Interviewer: The target is the transcriptional regulatory protein CutR from Streptomyces lividans.

Target sequence: MRVLVVEDEQLLADAVATGLRREAMAVDVVYDGAAALERIGVNDYDVVVLDRDLPLVHGDDVCRKIVELGMPTRVLMLTASGDVSDRVEGLEIGADDYLPKPFAFSELIARVRALGRRTSVPLPPVLERAGIKLDPNRREVFRDGKEVQLAPKEFAVLEVLMRSEGAVVSAEQLLEKAWDENTDPFTNVVRVTVMTLRRKLGEPPVIVTVPGSGYRI

Starting minibinder sequence: GYTLEQHYERVEDYIIERYREDPNVAFAPILKEDYVRVTIYRRVGGREYEDAIFLVYPDGRVEAEKIASEDARRLLEEIREVAR

A model of the two together, with the target as the first chain:
């Protein structure tokens, strides 16, 4: 389980992080909302322990950003008191749970574990083939160590091909797995997408067409 | 350009039909700024090699960068007619 602790009181932040690490969690610590937004943009966290009253970027704004981005990350909001109105406002913002200060550390751990169970799905592995490295969780692609920027459909096609491990994937299978039923399936959309993907991946070609059968990597 | 894509689409359709029944042939086009570079692969004895490399231009002209077999030479002449 990977946790981000966001708390401007450094002694408290460090104490929380130490305790969560003792419970075998991977923990990053930041001390303000701006740093929190930066870390959330780079890393995938299962749970964010988020102080509401942060300097510069308020905890409410961090929480709203997580919700707006549609992230699977769960938010445990730390509040200055057990005031019912603070809890209601946080739930309206989209926080998953609340913990008023002062809190028992055992209660913090229990709430973090409860939220983490909802997101404790094993991460799919990084895929590697033909000099291509594809990370499904970070949605990053590298060829021979250089990052390649792909559009969502190009990424989806590449992922299907890489998961097929050299097996030929038909155009129909690509439509089913990377497009939805609302796309006109009898146009050149697969061919055009594969052409753009090939251009971006560069030479030598790693995606080949098997005549009459489909595509492989 | 759309004209280049139209010329290449006819070439690709021809390659697909020509090799539809040949499990030892594969190919990969790469779009460049002003042409499509098409690599033809052939498997012989369990090994795959580059049998040909063709360049398809917007005016329908086709050039060969590499020809490694008699079949590839015949293919070049055939796709030159198709690309026109």

Designer: All the structures and binding effects we discuss are computed predictions, not measurements.

Interviewer: The first trial is Ile16Tyr, in the binder's first helix. The isoleucine only grazes the target's Arg191, Pro211 and Gly212. What happens?

Designer: The edit is predicted to improve binding and enters the parent sequence. Tyrosine lies against the target's Thr209, Pro211 and Gly212 and hydrogen-bonds to the Gly212 backbone. Its longer reach and polar tip probably help it engage this loop in this design.

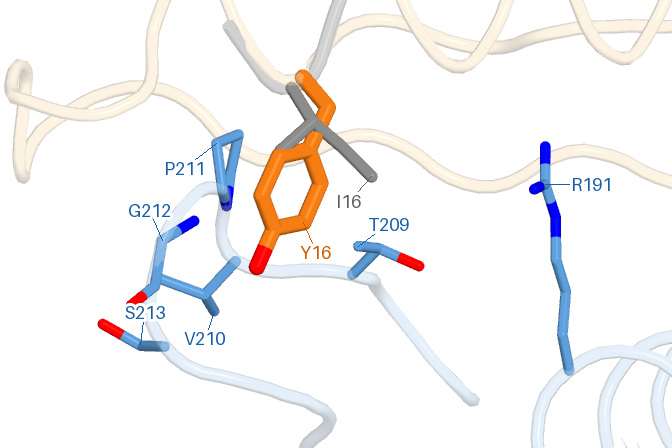
Ile16Tyr, with the old side chain gray, the new one orange and target residues blue, including Thr209, Pro211 and Gly212. Each close-up shows one of several predicted models, with close polar atoms joined by dashes; the discussion ignores those that don't recur across predictions.

Interviewer: What about Arg20Ile, in a binder loop where arginine rests on the target's Gly212?

Designer: Predicted binding hardly changes, so Arg20 stays. Isoleucine meets the same glycine, suggesting that this contact needs no charge.

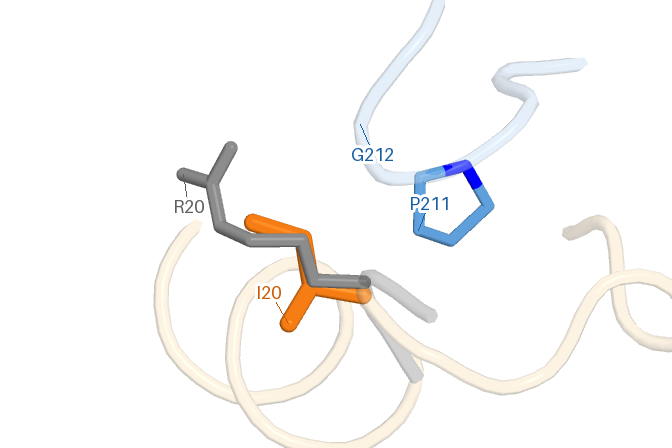
Arg20Ile beside the target's Pro211 and Gly212.

Interviewer: Glu48, in the binder's third strand, forms a salt bridge with the target's Arg216. How does Glu48Ser fare?

Designer: It is predicted to impair binding severely and is dropped. Serine makes no lasting target contact, and packing against the target's Arg199 and Glu203 diminishes elsewhere. The likely cause is that a short, neutral side chain cannot replace the charge pair.

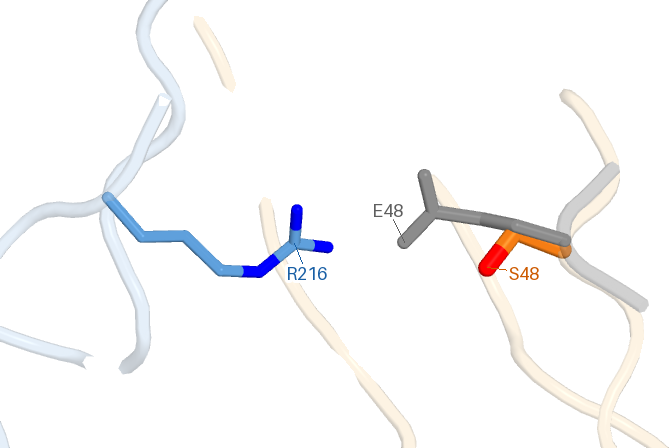
Glu48Ser with the target's Arg216.

Interviewer: Glu21Arg/Pro58Lys changes two binder loop residues, neither in steady contact with the target. What is the result?

Designer: The pair is predicted to improve binding slightly, and both join the parent sequence. Neither new residue holds on to the target, so the contacts don't explain the gain, and neither edit can be credited alone.

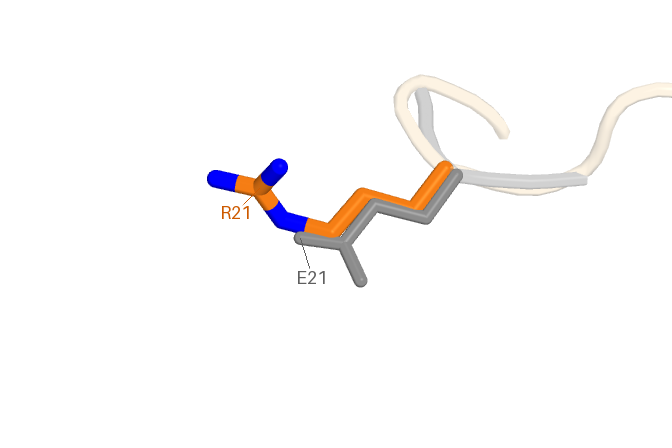
Glu21Arg, with no target residue close enough to draw.

Interviewer: Tyr16Ile/Arg37Ala replaces the tyrosine on the target's Pro211 loop and a second-strand arginine that packs and forms a salt bridge with the target's Glu203. What follows?

Designer: Binding is predicted to stay about level, and neither edit is kept. Ile16 still meets Pro211, while Ala37 scarcely reaches Glu203. The binder's Arg20 gains packing on the target's Gly212, which might offset some of the loss.

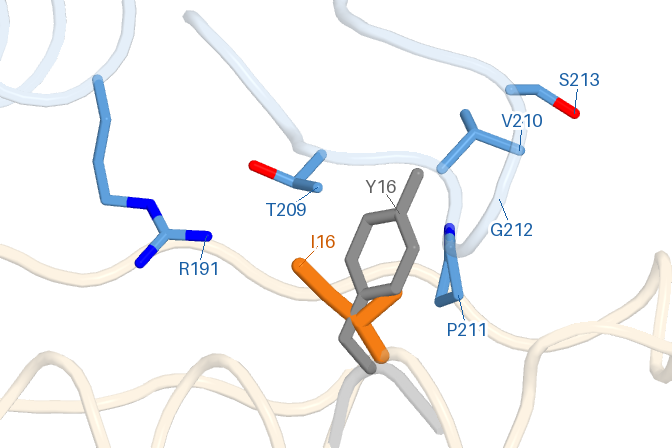
Tyr16Ile near the target's Thr209, Pro211 and Gly212.

Interviewer: In the binder's first strand, Ala26 sits on the target's Val208, and Pro29 on its Met195 and Arg198. What does Ala26Met/Pro29Glu do?

Designer: It is predicted to impair binding, though with some doubt, and is set aside. Met26 meets the target's Val210 and Glu29 pairs with Arg198, while the binder's Glu12 loses its salt bridge to the target's Arg191. Losing proline's rigid, nonpolar ring may matter, but the two edits can't be separated.

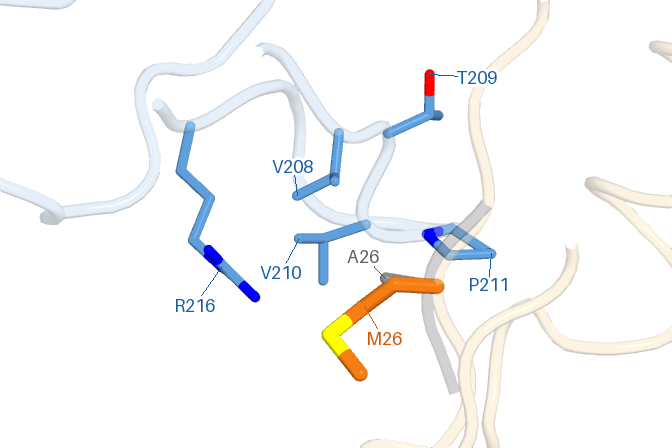
Ala26Met by the target's Val208, Thr209 and Val210.

Interviewer: And Glu12Tyr, replacing that first-helix partner of the target's Arg191?

Designer: The prediction is essentially unchanged, so Glu12 remains. Tyrosine lies against the target's Arg191 and Thr209 and hydrogen-bonds to its Tyr215, plausibly making up for the salt bridge.

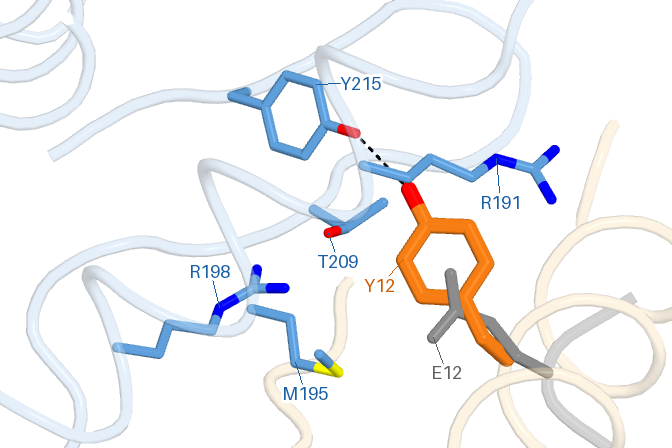
Glu12Tyr among the target's Arg191, Thr209 and Tyr215.

Interviewer: Further along that helix, Tyr19 leans on the target's Pro211. What comes of Tyr19Lys?

Designer: It has little effect on predicted binding, and Tyr19 stays. Lysine also touches Pro211, so its hydrocarbon stem can apparently stand in for the ring.

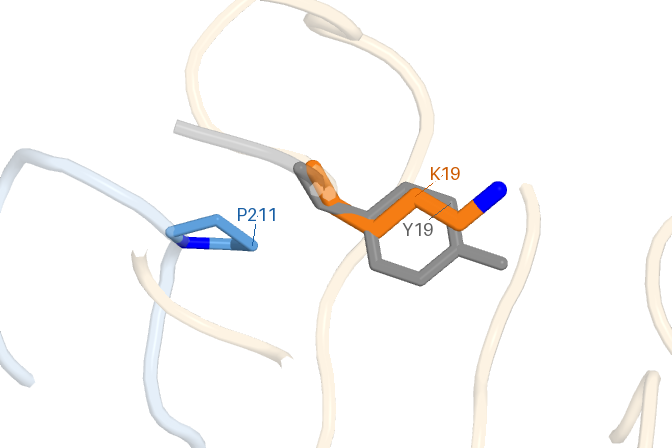
Tyr19Lys next to the target's Pro211.

Interviewer: Ala26Ile/Ile30Phe alters the first strand, where alanine contacts the target's Val208 and isoleucine its Glu203 and Pro205. How does it compare?

Designer: Predicted binding roughly matches the parent sequence, which is retained. Ile26 spans the target's Val208 and Val210, and Phe30 reaches its Arg198, Arg199, Gly202 and Glu203. Contacts are also lost, including the hydrogen bond from the binder's Tyr16, so the changes may cancel.

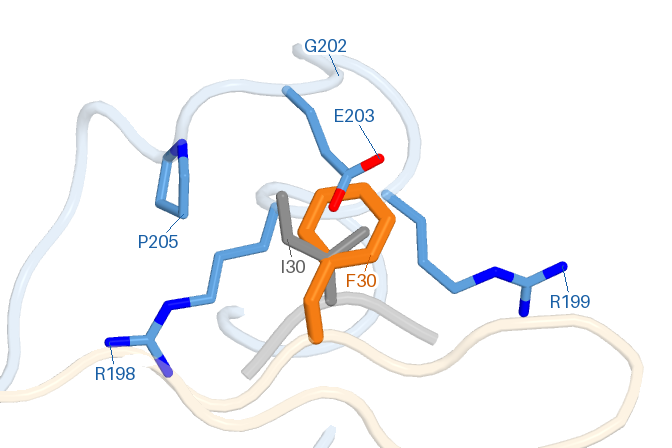
Ile30Phe with the target's Arg198, Arg199, Gly202, Glu203 and Pro205.

Interviewer: Ile79Leu is in the binder's second helix, where isoleucine has no stable target contact. What is the outcome?

Designer: This edit is predicted to improve binding and is carried forward. Leucine makes no steady contact either. Elsewhere, the binder's Glu5 gains packing on the target's Met195, and the target's Arg198 gains a hydrogen bond with binder Tyr8 and a salt bridge with binder Glu12. A subtle repacking of the binder is possible, but those contacts also appear in neutral trials, so they don't explain the gain by themselves.

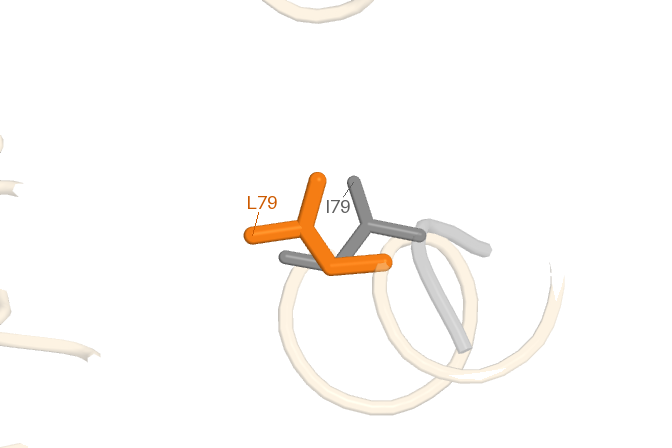
Ile79Leu, with no target residue near enough to show.

Interviewer: Asp13, in the binder's first helix, has a salt bridge to the target's Arg191. What about Asp13Glu?

Designer: Expected binding is much the same, and Asp13 stays. Glutamate only brushes Arg191, which suggests this salt bridge is dispensable.

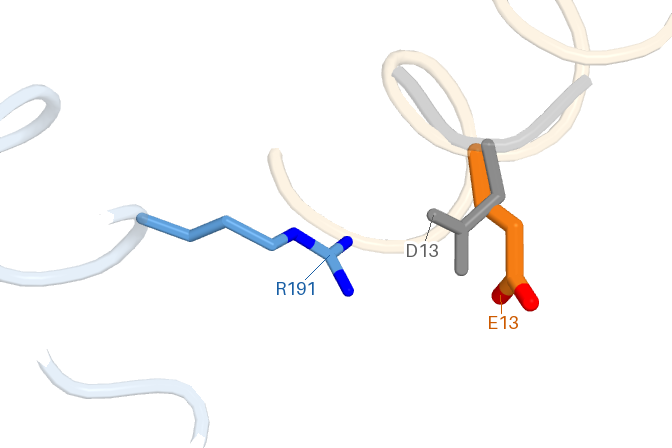
Asp13Glu beside the target's Arg191.

Interviewer: Ala28Glu/Glu48Trp changes a first-strand alanine resting on the target's Pro205 and the glutamate paired with its Arg216. What is predicted?

Designer: Together they are predicted to impair binding greatly, and both are discarded. The binder can't be placed reliably, so no new contacts can be trusted. Losing the Arg216 salt bridge is a likely cause, given Glu48Ser, though a charge beside Pro205 could contribute.

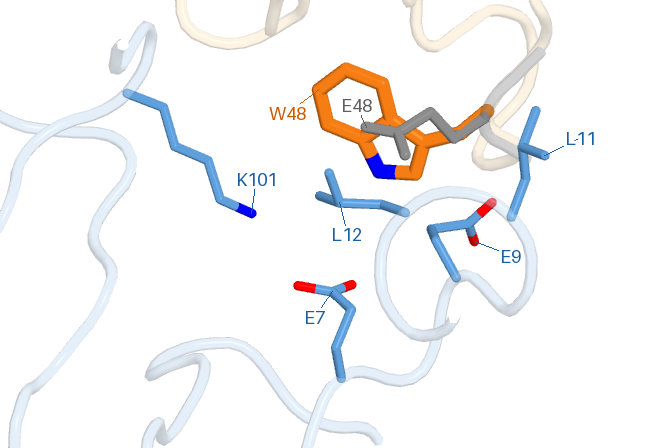
Glu48Trp, with the old binder laid onto the new pose, near the target's Glu7, Glu9, Leu11, Leu12 and Lys101.

Interviewer: Asp13Tyr returns to the aspartate paired with the target's Arg191. How does a ring do there?

Designer: It leaves predicted binding about where it was and isn't adopted. Tyrosine lies against Arg191, again suggesting that this position needs no negative charge.

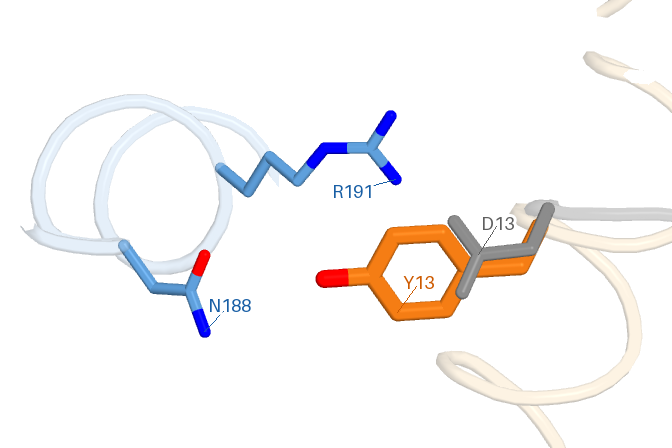
Asp13Tyr with the target's Asn188 and Arg191.

Interviewer: And Val25Tyr, in the first strand, where valine just skims the target's Pro211?

Designer: No real change is predicted, so Val25 remains. Tyrosine makes equally faint contact, probably because the position is at the margin of the interface.

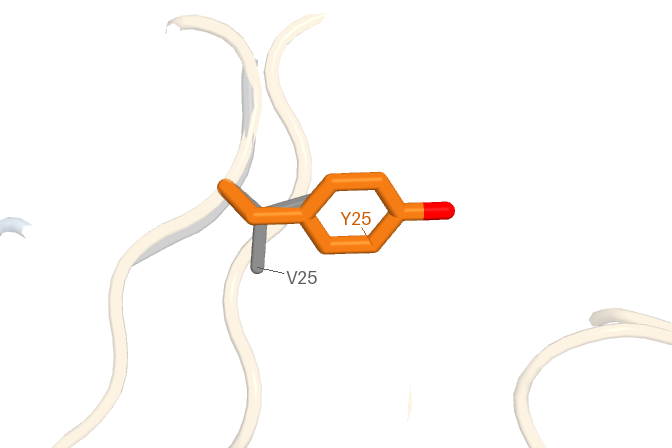
Val25Tyr, with no target residue within drawing distance.

Interviewer: The binder's Ile30 now nestles against the target's Arg198, Glu203 and Pro205. What does Ile30Ser do?

Designer: Modelled binding holds steady, and the parent sequence keeps isoleucine. Serine hydrogen-bonds to Glu203, perhaps compensating for the lost packing. With phenylalanine also tolerated, the site seems undemanding about size.

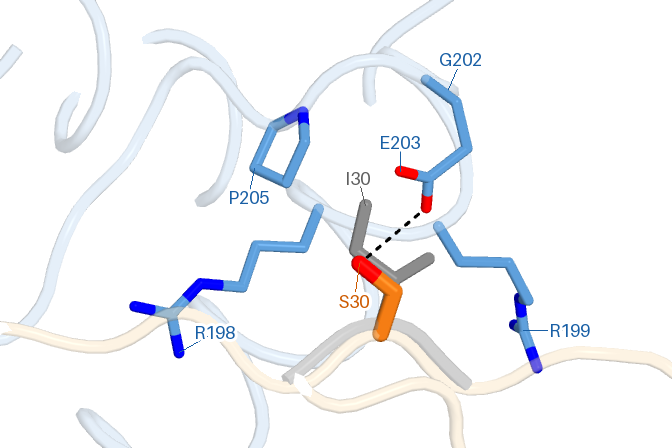
Ile30Ser near the target's Arg198, Glu203 and Pro205.

Interviewer: Tyr41, in the binder's second strand, covers the target's Val208. How does Tyr41Ile turn out?

Designer: It is predicted to be roughly neutral and isn't kept. Isoleucine still touches Val208, and the binder's Ala26 and Ala28 regain contact with it. Either side chain seems to supply enough nonpolar surface.

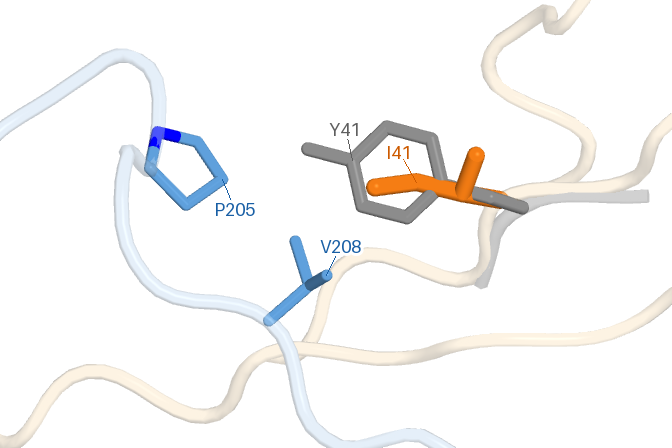
Tyr41Ile with the target's Pro205 and Val208.

Interviewer: The binder's Tyr16 now hydrogen-bonds to the backbone of the target's Gly212 and Ser213, and its Arg37 still pairs with the target's Glu203. What about Tyr16Glu/Arg37Ala?

Designer: Predicted binding is comparable, so the parent sequence stands. Glu16 touches the target's Pro211 and keeps the Gly212 hydrogen bond, perhaps doing part of tyrosine's job. Ala37 hardly reaches Glu203, so that salt bridge again looks optional.

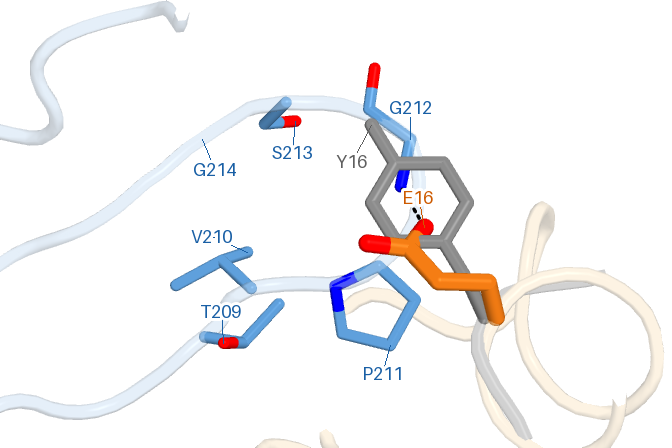
Tyr16Glu along the target's Thr209 to Gly214.

Interviewer: Ala26Tyr/Phe27Thr changes first-strand neighbors. Alanine now only grazes the target around Val208, while phenylalanine lies on the target's Thr209 and Pro211 and shares a backbone hydrogen bond with Thr209. What happens?

Designer: The combination is predicted to impair binding and is dropped. Tyr26 contacts the target's Val208 and Val210, and Thr27 keeps the backbone bond but loses the packing. The missing phenylalanine ring is a plausible cause, although the bulk of Tyr26 can't be excluded.

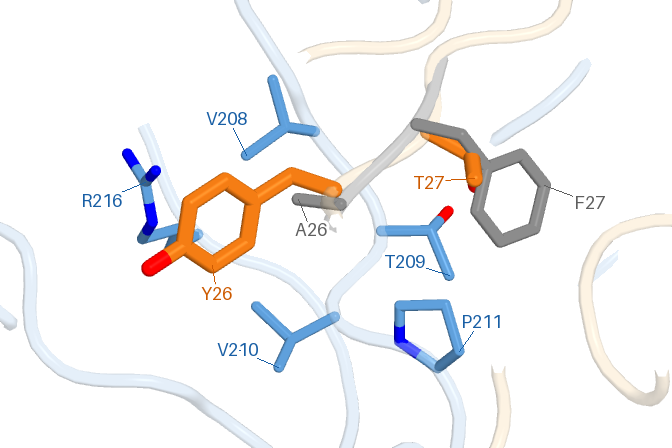
Ala26Tyr/Phe27Thr with the target's Val208 to Pro211 and Arg216.

Interviewer: Tyr16Ile/Ala83Val replaces the tyrosine on the target's Pro211 loop and a second-helix alanine with no steady target contact. How does it fare?

Designer: Little difference in binding is predicted, and neither edit is retained. Ile16 touches the target's Thr209 without the loop hydrogen bonds, and Val83 stays off the interface. The contacts don't explain why undoing a helpful edit costs so little; tyrosine's advantage may depend on the surrounding sequence.

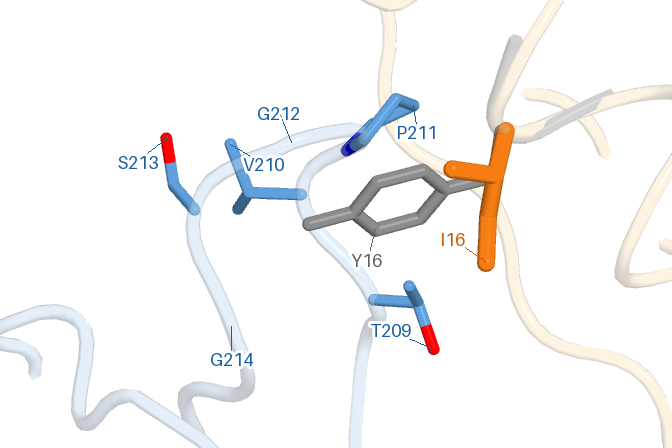
Tyr16Ile along the target's Thr209 to Gly214.

Interviewer: Which design is best overall?

Designer: The one carrying Ile16Tyr/Glu21Arg/Pro58Lys/Ile79Leu. Together these edits are predicted to improve binding greatly over the start, with a confidently modelled interface.

Final sequence: GYTLEQHYERVEDYIYERYRRDPNVAFAPILKEDYVRVTIYRRVGGREYEDAIFLVYKDGRVEAEKIASEDARRLLEELREVAR

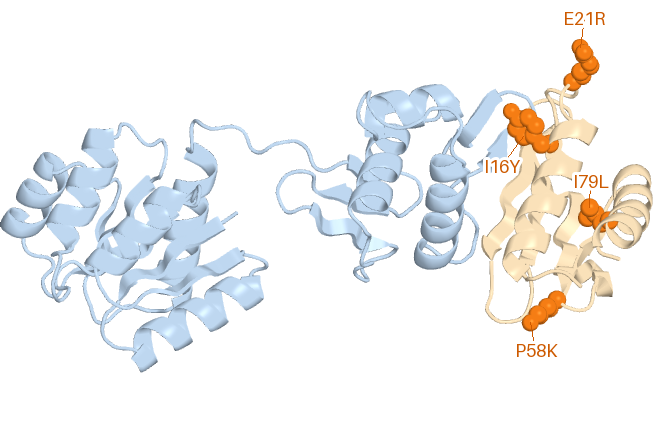
The final complex, with the target pale blue, the binder pale orange and side chains that differ from the start as orange spheres.

Interviewer: What does this target want from a binder?

Designer: The predictions most clearly favor an acidic side chain at binder position 48, facing the target's Arg216. They also favor a strand that bonds to the backbone of the target's Thr209, probably with an aromatic ring at binder position 27 over Thr209 and Pro211. A small Ala28 and a rigid Pro29 in the binder look worth keeping, though the evidence for all three strand positions comes from paired edits. Tyrosine at binder position 16 suits the target's Pro211 loop, but can be replaced in some combinations.

Binder positions 12, 13, 19, 20, 25, 30, 37 and 41 tolerate the replacements tried, so not every salt bridge matters, and extra contacts need not improve predicted binding. Positions off the interface can help, as leucine at 79 shows. The predictions argue most strongly against removing the acid at 48, and more tentatively against pairing a larger residue at 26 with the loss of the binder's Phe27 or Pro29.